Editing a nanobody against an extensin family protein

The target is an extensin family protein from Rhodobacterales: MSAIPGKIKGCGVENPVSVTSVAGIPLSRAATMDCNTAITLHNWVEKGVKPAVGRLGGGVARIDVISGYSCRTRNNQKGKRISEHGKGKAVDISGITLANGVSISVLKGWNSKAQGKLLRAMHQSACGPFGTVLGPSANSFHRDHFHFDTAKYRSGSYCK

The starting binder is this nanobody, numbered sequentially along its chain: EVQLVESGGGVVQPGGSLRLSCAASGSTSNTLLMAWYRQAPGKQRELVALIYNSGSTRSADSVKGRFTISRVNAKDTVYLQMNSLRPEDTALYYCYMMKIVRKKAVEYWGQGTLVTVSS

The predicted pose of the binder on its target:
Amino acid sequence: MSAIPGKIKGCGVENPVSVTSVAGIPLSRAATMDCNTAITLHNWVEKGVKPAVGRLGGGVARIDVISGYSCRTRNNQKGKRISEHGKGKAVDISGITLANGVSISVLKGWNSKAQGKLLRAMHQSACGPFGTVLGPSANSFHRDHFHFDTAKYRSGSYCK
Amino acid sequence: EVQLVESGGGVVQPGGSLRLSCAASGSTSNTLLMAWYRQAPGKQRELVALIYNSGSTRSADSVKGRFTISRVNAKDTVYLQMNSLRPEDTALYYCYMMKIVRKKAVEYWGQGTLVTVSS
């Protein structure tokens, strides 16, 4: 399995996989990540997303993904260090699309009564499986998405 | 390039048992996990039981204690042992595999085998 060499120090993925769907649910775009992160994402969709959505709108039909692997050499505004995206350990989620076509986005839904409850359930369900779980309550950089990563900086999950 | 073929479905009375088999044609190298899903009429497809490459397993709460997923060391066959069957277990049962093919995580689904639990 060939690695993705990083363009700058700290970037790269030794055993990368491109993920286009998990648990029978397509992603809105392919996301590259390591195998453990792919397995963790599968688990989150099965144990977190599907139960939170249930039958609403015919069920979850798509996970709206912003990014997986990303190694930015310039304009990395929040990374004084290489983010876990540069190691293939992170995925950014902007929302979900239901089978009836309704989109539930983090940006528009987080502070709504009904969609906010659903989005908060999805966010909370990532705590445990992922090591770092960030959302709109963490800081302004995350007001429009969730950040999940599998990095093990600590002995438990950091969830905001 | 991988085909999953389920067998072992049939009609059984409540309280009975069935064993489903899933044979994989092609290479099973780089498998991340295998699973059984089911879909009852008018319902969404749901995970029943899952086995990771490590050998660890998980089951849906609705079947816990009654259904067991297993894999033989030959690694191209996965089983679902179904005990104490109930009418609500009636469904089309699908074999599932997620594996790496040319740097992609690819999902494979079988055609399904029908399990009917009725008196």
């Amino acid at each position: 399995m060939s690695a993705i060499p990083g363009k700058i120090k700290g970037c790269g993925v030794e055993n990368p996989v491109s993920v286009t769907s998990v648990a029978g649910i397509p992603l809105s775009r392919a996301a590259t990540m390591d195998c453990n992160t792919a397995i963790t994402l599968h688990n989150w969709v099965e144990k977190g997303v599907k139960p939170a959505v249930g039958r609403l709108g015919g069920g979850v039909a798509r996970i709206d993904v912003i990014s997986g692997y990303s190694c930015r050499t310039r304009n990395n505004q929040k990374g004084k260090r290489i983010s876990e995206h540069g190691k293939g350990k992170a995925v950014d989620i902007s929302g979900i699309t239901l089978a009836n076509g309704v989109s539930i986005s983090v940006l528009k839904g987080w502070n709504s009564k009904a969609q906010g409850k659903l989005l908060r359930a999805m966010h909370q369900s990532a705590c445990g499986p992922f090591g770092t779980v960030l959302g709109p309550s963490a800081n302004s950089f995350h007001r429009d998405h969730f950040h999940f990563d599998t990095a093990k900086y600590r002995s438990g999950s950091y969830c905001k | 390039e991988v085909q999953l073929v389920e067998s072992g479905g049939g009609v059984v009375q409540p309280g009975g048992s069935l064993r489903l088999s899933c044979a994989a044609s092609g290479s099973t190298s780089n498998t991340l996990l295998m699973a059984w899903y089911r879909q009852a009429p008018g319902k969404q497809r749901e995970l029943v039981a899952l086995i990771y490459n490590s050998g660890s397993t998980r089951s849906a709460d609705s079947v816990k204690g009654r259904f067991t997923i297993s894999r033989v060391n030959a690694k191209d066959t996965v089983y679902l042992q179904m005990n104490s069957l109930r009418p609500e277990d009636t469904a089309l049962y699908y074999c599932y595999m997620m594996k790496i093919v040319r740097k992609k995580a690819v999902e494979y689904w079988g055609q399904g085998t029908l399990v009917t639990v009725s008196s």

All structures and outcomes here are computed predictions, and none has been confirmed by experiment.

What does leucine in place of the binder's Ala105, in CDR3, do for target engagement? It probably strengthens it. Alanine rests against target Val19 and shares a backbone hydrogen bond with target Ser18. Leucine keeps both and also reaches target Val17, so it plausibly covers this nonpolar patch better. This variant becomes the parent, the best design so far, on which further edits are made.

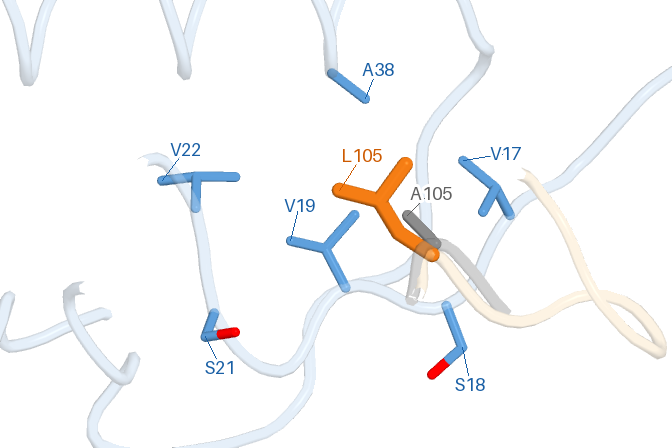
Leucine (orange) in place of Ala105 (gray), with target Val17, Ser18 and Val19 (blue). These views use one predicted model apiece and draw its polar contacts as dashes; only those that persist from model to model count as bonds in the text.

Is there any benefit from arginine in place of Ile100 and tyrosine in place of Leu105? None: the pair is a large predicted liability. Both original CDR3 residues lie against target Val17. Bigger, more polar replacements may fit poorly there, but the variant cannot be placed reliably on the target.

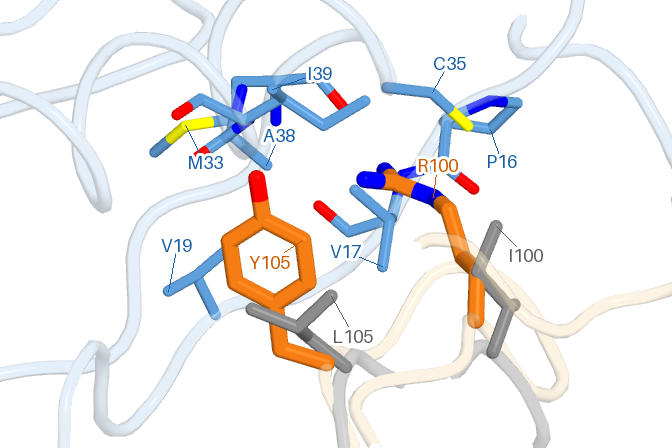
Tyr105 and Arg100 overlaid on the parent's pose, near target Val17, Val19 and Ala38.

Is a variant with lysine in place of Arg58 and glycine in place of Lys103 a stronger binder than the parent? No, it is predicted to be far weaker. Lys58, in CDR2, avoids arginine's closeness to the like-charged target Lys47. Gly103, however, loses hydrogen bonds to target Ser2 and the Ser18 backbone, perhaps because glycine loosens CDR3.

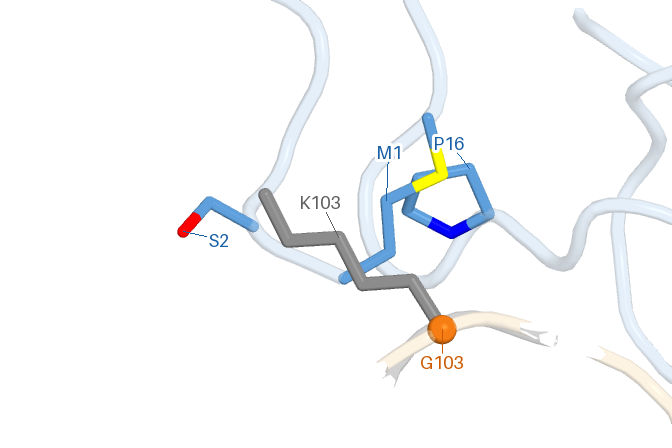
Glycine in place of Lys103, near target Met1, Ser2 and Pro16.

Could tyrosine in place of Leu32, leucine in place of Tyr96 and glutamine in place of Met98 give the target a stronger partner? No, a much weaker one is predicted. The original residues together cover Cys35, Ile39 and His42 on a target helix. No dependable binding arrangement emerges, and the edits' effects cannot be separated.

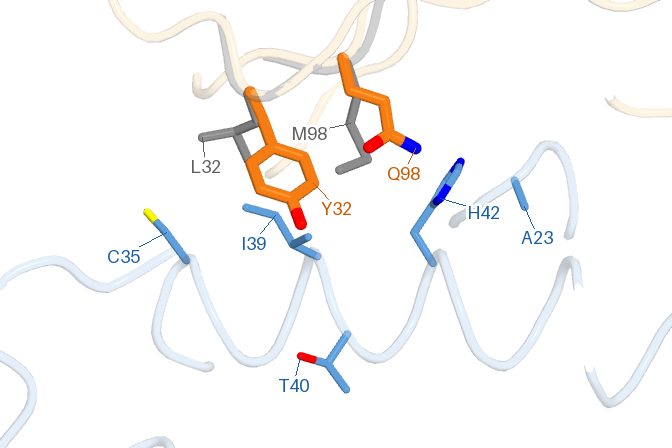
Tyr32 and Gln98 overlaid on the parent's pose, near target Cys35, Ile39 and His42.

Should a variant with glutamine in place of Leu50 and methionine in place of Lys103 bind worse than the parent? No, it is expected to bind better. Leu50, in CDR2, only grazes target His42, whereas glutamine hydrogen-bonds to target His42 and Asn43. Met103 leans against target Ser2 instead of hydrogen-bonding to it, and keeps the backbone bond to target Ser18. Either edit could be responsible, and both carry forward.

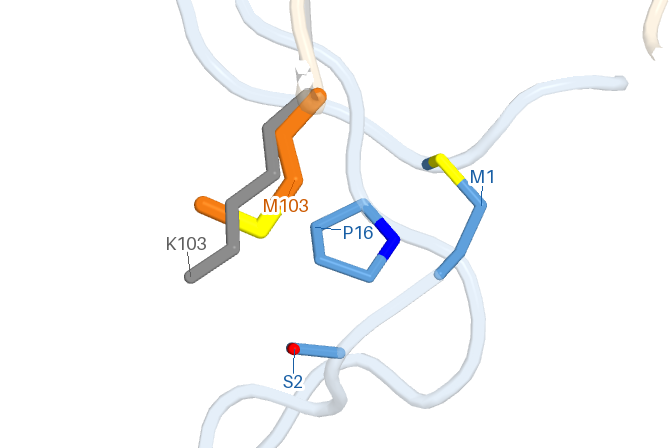
Methionine in place of Lys103, near target Met1, Ser2 and Pro16.

Is glutamine in place of Met98, on its own, likely to strengthen binding? No, it is predicted to weaken it greatly. Methionine sits against target His42, and with glutamine the binder's placement becomes uncertain. The side chains are similar in size, which suggests that methionine's nonpolar character matters.

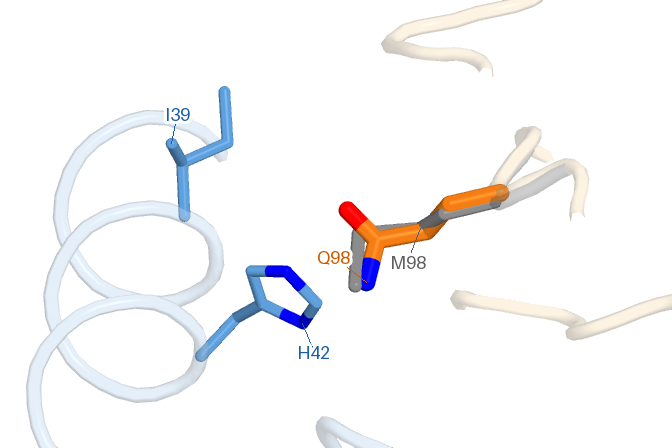
Glutamine in place of Met98, overlaid on the parent's pose near target Ile39 and His42.

How does lysine in place of Ile100 affect engagement? Probably hardly at all. Lysine keeps isoleucine's contact with target Val17 and adds hydrogen bonds to target Asn15 and the Pro16 backbone. These may only repay the cost of drawing a charged group away from water. The parent keeps Ile100.

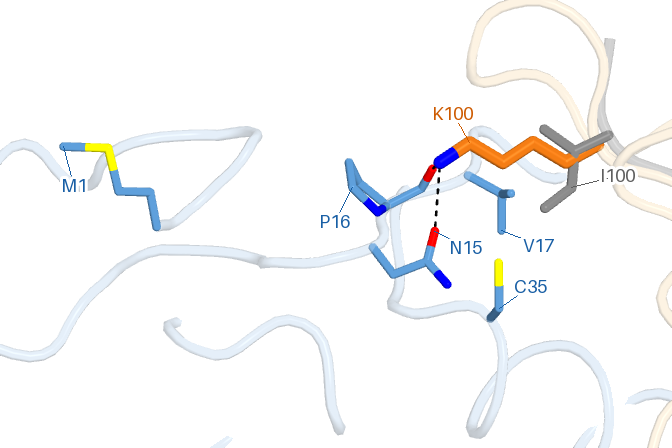
Lysine in place of Ile100, near target Asn15, Pro16 and Val17.

Does binding benefit from asparagine in place of Leu32, valine in place of Ile100 and threonine in place of Glu107? No, the predicted loss is large, with no reliable placement. In the parent, Leu32 meets target Ile39, Ile100 meets target Val17, and Glu107 hydrogen-bonds to target Ser21 and the backbone of Ala23 and Gly24. Threonine may be too short for that loop, and asparagine too polar for target Ile39.

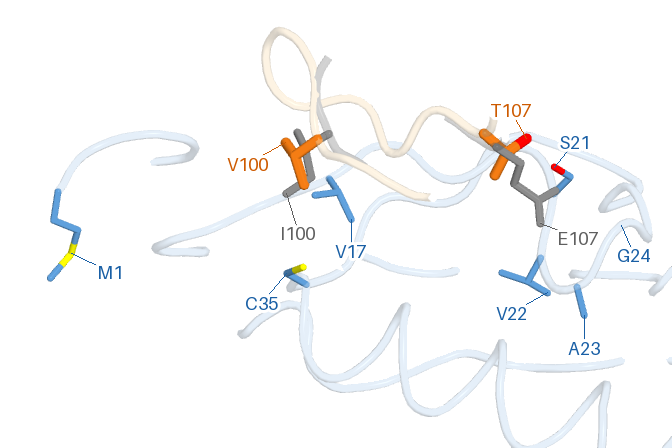
Threonine in place of Glu107 and valine in place of Ile100, near target Val17, Ser21 and Gly24.

Is the binder stronger with leucine in place of Gln50, histidine in place of Met103 and threonine in place of Lys104? No, it is modelled as far weaker. Leu50 gives up the hydrogen bonds to target His42 and Asn43. His103 retains the backbone bond to target Ser18, which position 104 only brushes before and after. The lost bonds may contribute, but no edit is isolated.

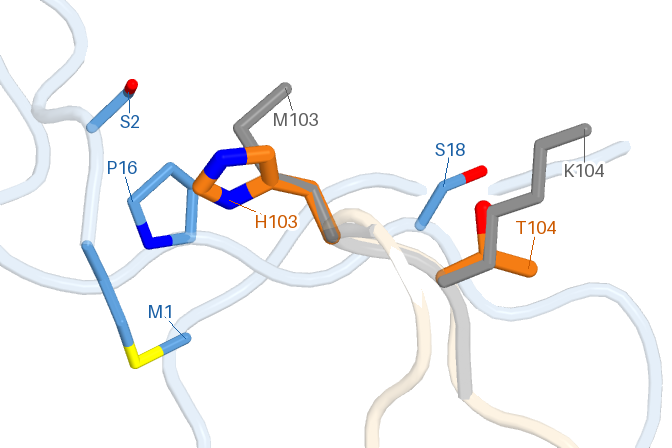
Histidine in place of Met103 and threonine in place of Lys104, near target Met1, Ser2 and Ser18.

Would valine in place of Tyr52 and tryptophan in place of Ile100 make a stronger partner? No, the prediction is a much weaker one, whose position is uncertain. Valine cannot reproduce tyrosine's hydrogen bond to target Asn43 and offers less surface to target Ile39. Tryptophan may also crowd target Val17.

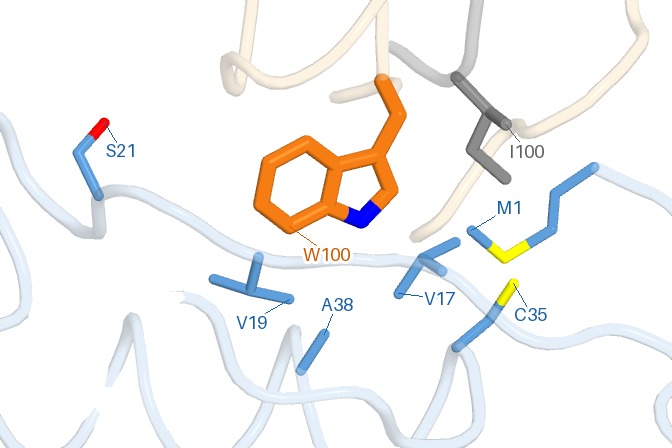
Tryptophan in place of Ile100, near target Val17, Val19 and Cys35.

Should histidine in place of Leu33 and arginine in place of Tyr52 make binding worse? Yes, it is expected to be far worse. Leu33, in CDR1, lies against target His42, while Tyr52 meets target Ile39 and Asn43. Added polarity and charge may suit this helix face poorly, though no trustworthy complex shows the new contacts.

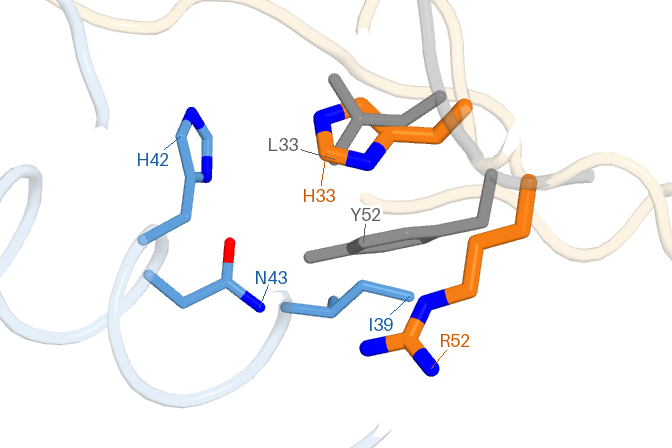
Arginine in place of Tyr52 and histidine in place of Leu33, near target Ile39, His42 and Asn43.

Are isoleucine in place of Thr31, leucine in place of Gln50 and lysine in place of Ile100 likely to strengthen binding? Yes, a gain is predicted, and all three enter the parent. Position 31 has no lasting target contact either way. Lys100 adds a hydrogen bond to the target's Pro16 backbone. Leu50 again loses glutamine's bonds, while binder Tyr37 regains one to target His42. Since Lys100 alone was neutral, the contacts do not readily explain the gain.

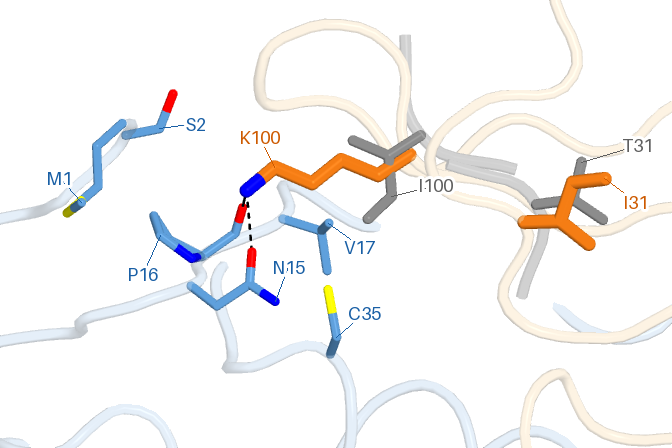
Lysine in place of Ile100 and isoleucine in place of Thr31, near target Pro16, Val17 and Cys35.

What follows from isoleucine in place of Leu50, valine in place of Met98 and arginine in place of Leu105? Probably much weaker engagement, with no settled placement. Leu105 nestles among target Val17, Val19 and Ala38, an unpromising home for a charge. Valine may also lack methionine's reach to target Ile39 and His42.

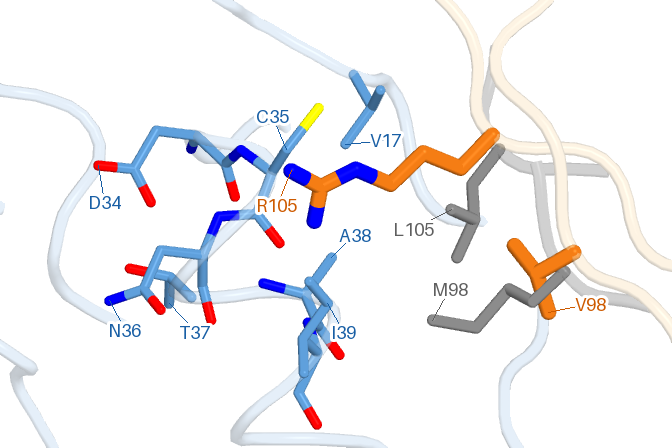
Arg105 and Val98 overlaid on the parent's pose, near target Val17, Ala38 and Ile39.

Is anything gained from isoleucine in place of Leu32, threonine in place of Leu50 and glutamine in place of Arg58? No, predicted binding falls sharply. Ile32 still meets target Cys35 and Ile39, and Gln58 removes the like charge near target Lys47. But Thr50 makes no lasting contact, binder Leu33 leaves target His42, and binder Leu47 leaves target Glu46. Poorer packing along the helix may outweigh any electrostatic relief.

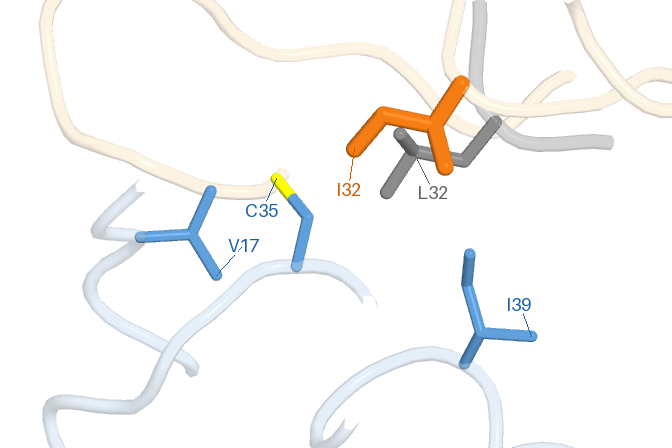
Isoleucine in place of Leu32, near target Val17, Cys35 and Ile39.

Does a variant with tryptophan in place of Leu105 and glutamine in place of Glu107 bind more strongly? No, it is computed to be far weaker and cannot be confidently positioned. Tryptophan may overfill leucine's site. Glu107 bonds to the target backbone from Val22 to Gly24, where a neutral amide may substitute poorly for a carboxylate.

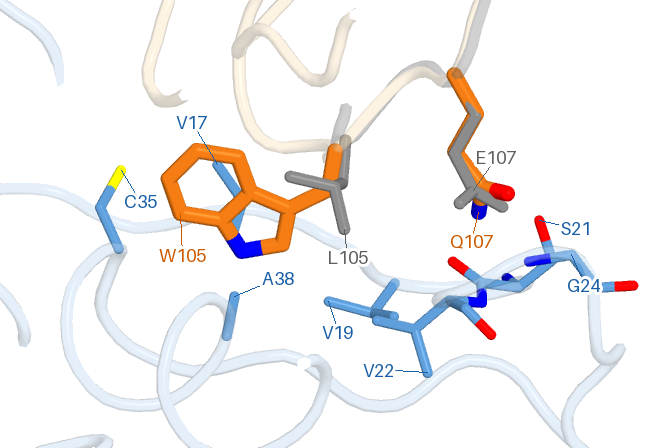
Trp105 and Gln107 overlaid on the parent's pose, near target Val19, Ser21 and Val22.

Do tyrosine in place of Met98 and isoleucine in place of Met103 give the target a stronger partner? No, a weaker one is predicted. Tyr98 stays against target His42 and bonds to the target's Ser21 backbone, but loses target Ile39. Ile103 keeps its backbone bond while trading target Ile4 and Pro16 for Met1. The flexible methionines may simply fit better.

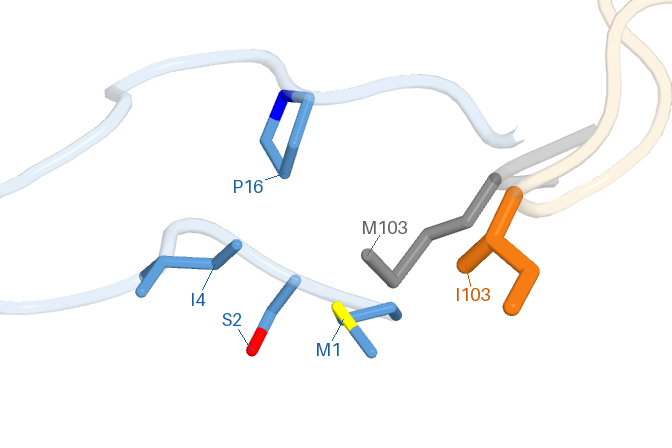
Isoleucine in place of Met103, near target Met1, Ile4 and Pro16.

Should threonine in place of Ile31, lysine in place of Arg58 and isoleucine in place of Lys100 leave binding worse than the parent's? Yes, much worse, by prediction. Position 31 still makes no lasting contact, Lys58 only skims target Lys47, and Ile100 loses the bond to target Pro16. Binder Leu33 also leaves target His42, as in the earlier Lys58 variant, so arginine may help indirectly.

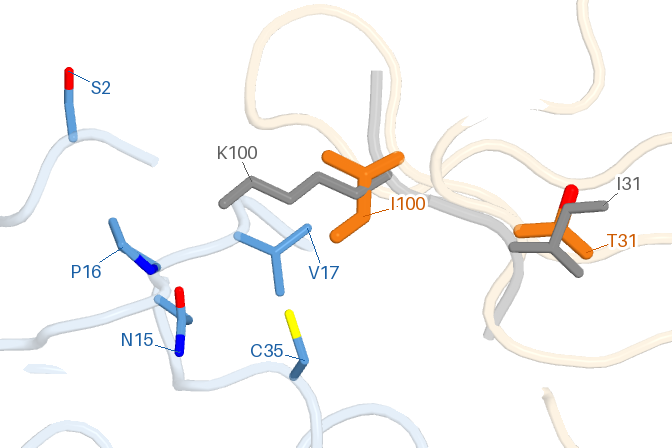
Isoleucine in place of Lys100 and threonine in place of Ile31, near target Asn15, Pro16 and Val17.

The best design carries Ile31, Lys100, Met103 and Leu105, and is predicted to bind far better than the starting nanobody: EVQLVESGGGVVQPGGSLRLSCAASGSTSNILLMAWYRQAPGKQRELVALIYNSGSTRSADSVKGRFTISRVNAKDTVYLQMNSLRPEDTALYYCYMMKKVRMKLVEYWGQGTLVTVSS

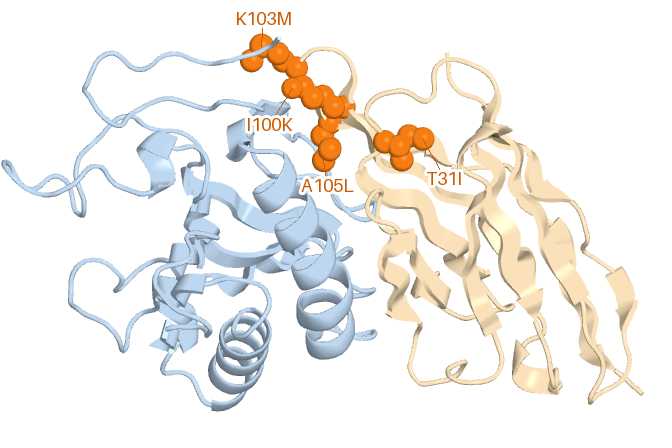
The final complex, with the target pale blue, the binder pale orange and side chains that differ from the start as orange spheres.

Along the target strand from Pro16 to Val19, the predictions favor backbone pairing through binder positions 103 and 105, with a medium-sized nonpolar side chain at 105. Leucine there is the only edit that helps in isolation. Met103 and Lys100 supply long, flexible side chains nearby, though their support comes from combined edits. Binder Glu107 offers a carboxylate to the adjoining target loop.

Against the target helix, the predictions favor nonpolar and aromatic cover from binder Leu32, Leu33, Tyr52, Tyr96 and especially Met98, with framework Tyr37 and Leu47 meeting target Glu46. They disfavor glutamine at 98 and, less certainly because edits came together, aromatic or charged residues at 105, glycine at 103, and replacement of Glu107 or Arg58. An extra hydrogen bond or a relieved charge repulsion appears to be a poor trade for that packing.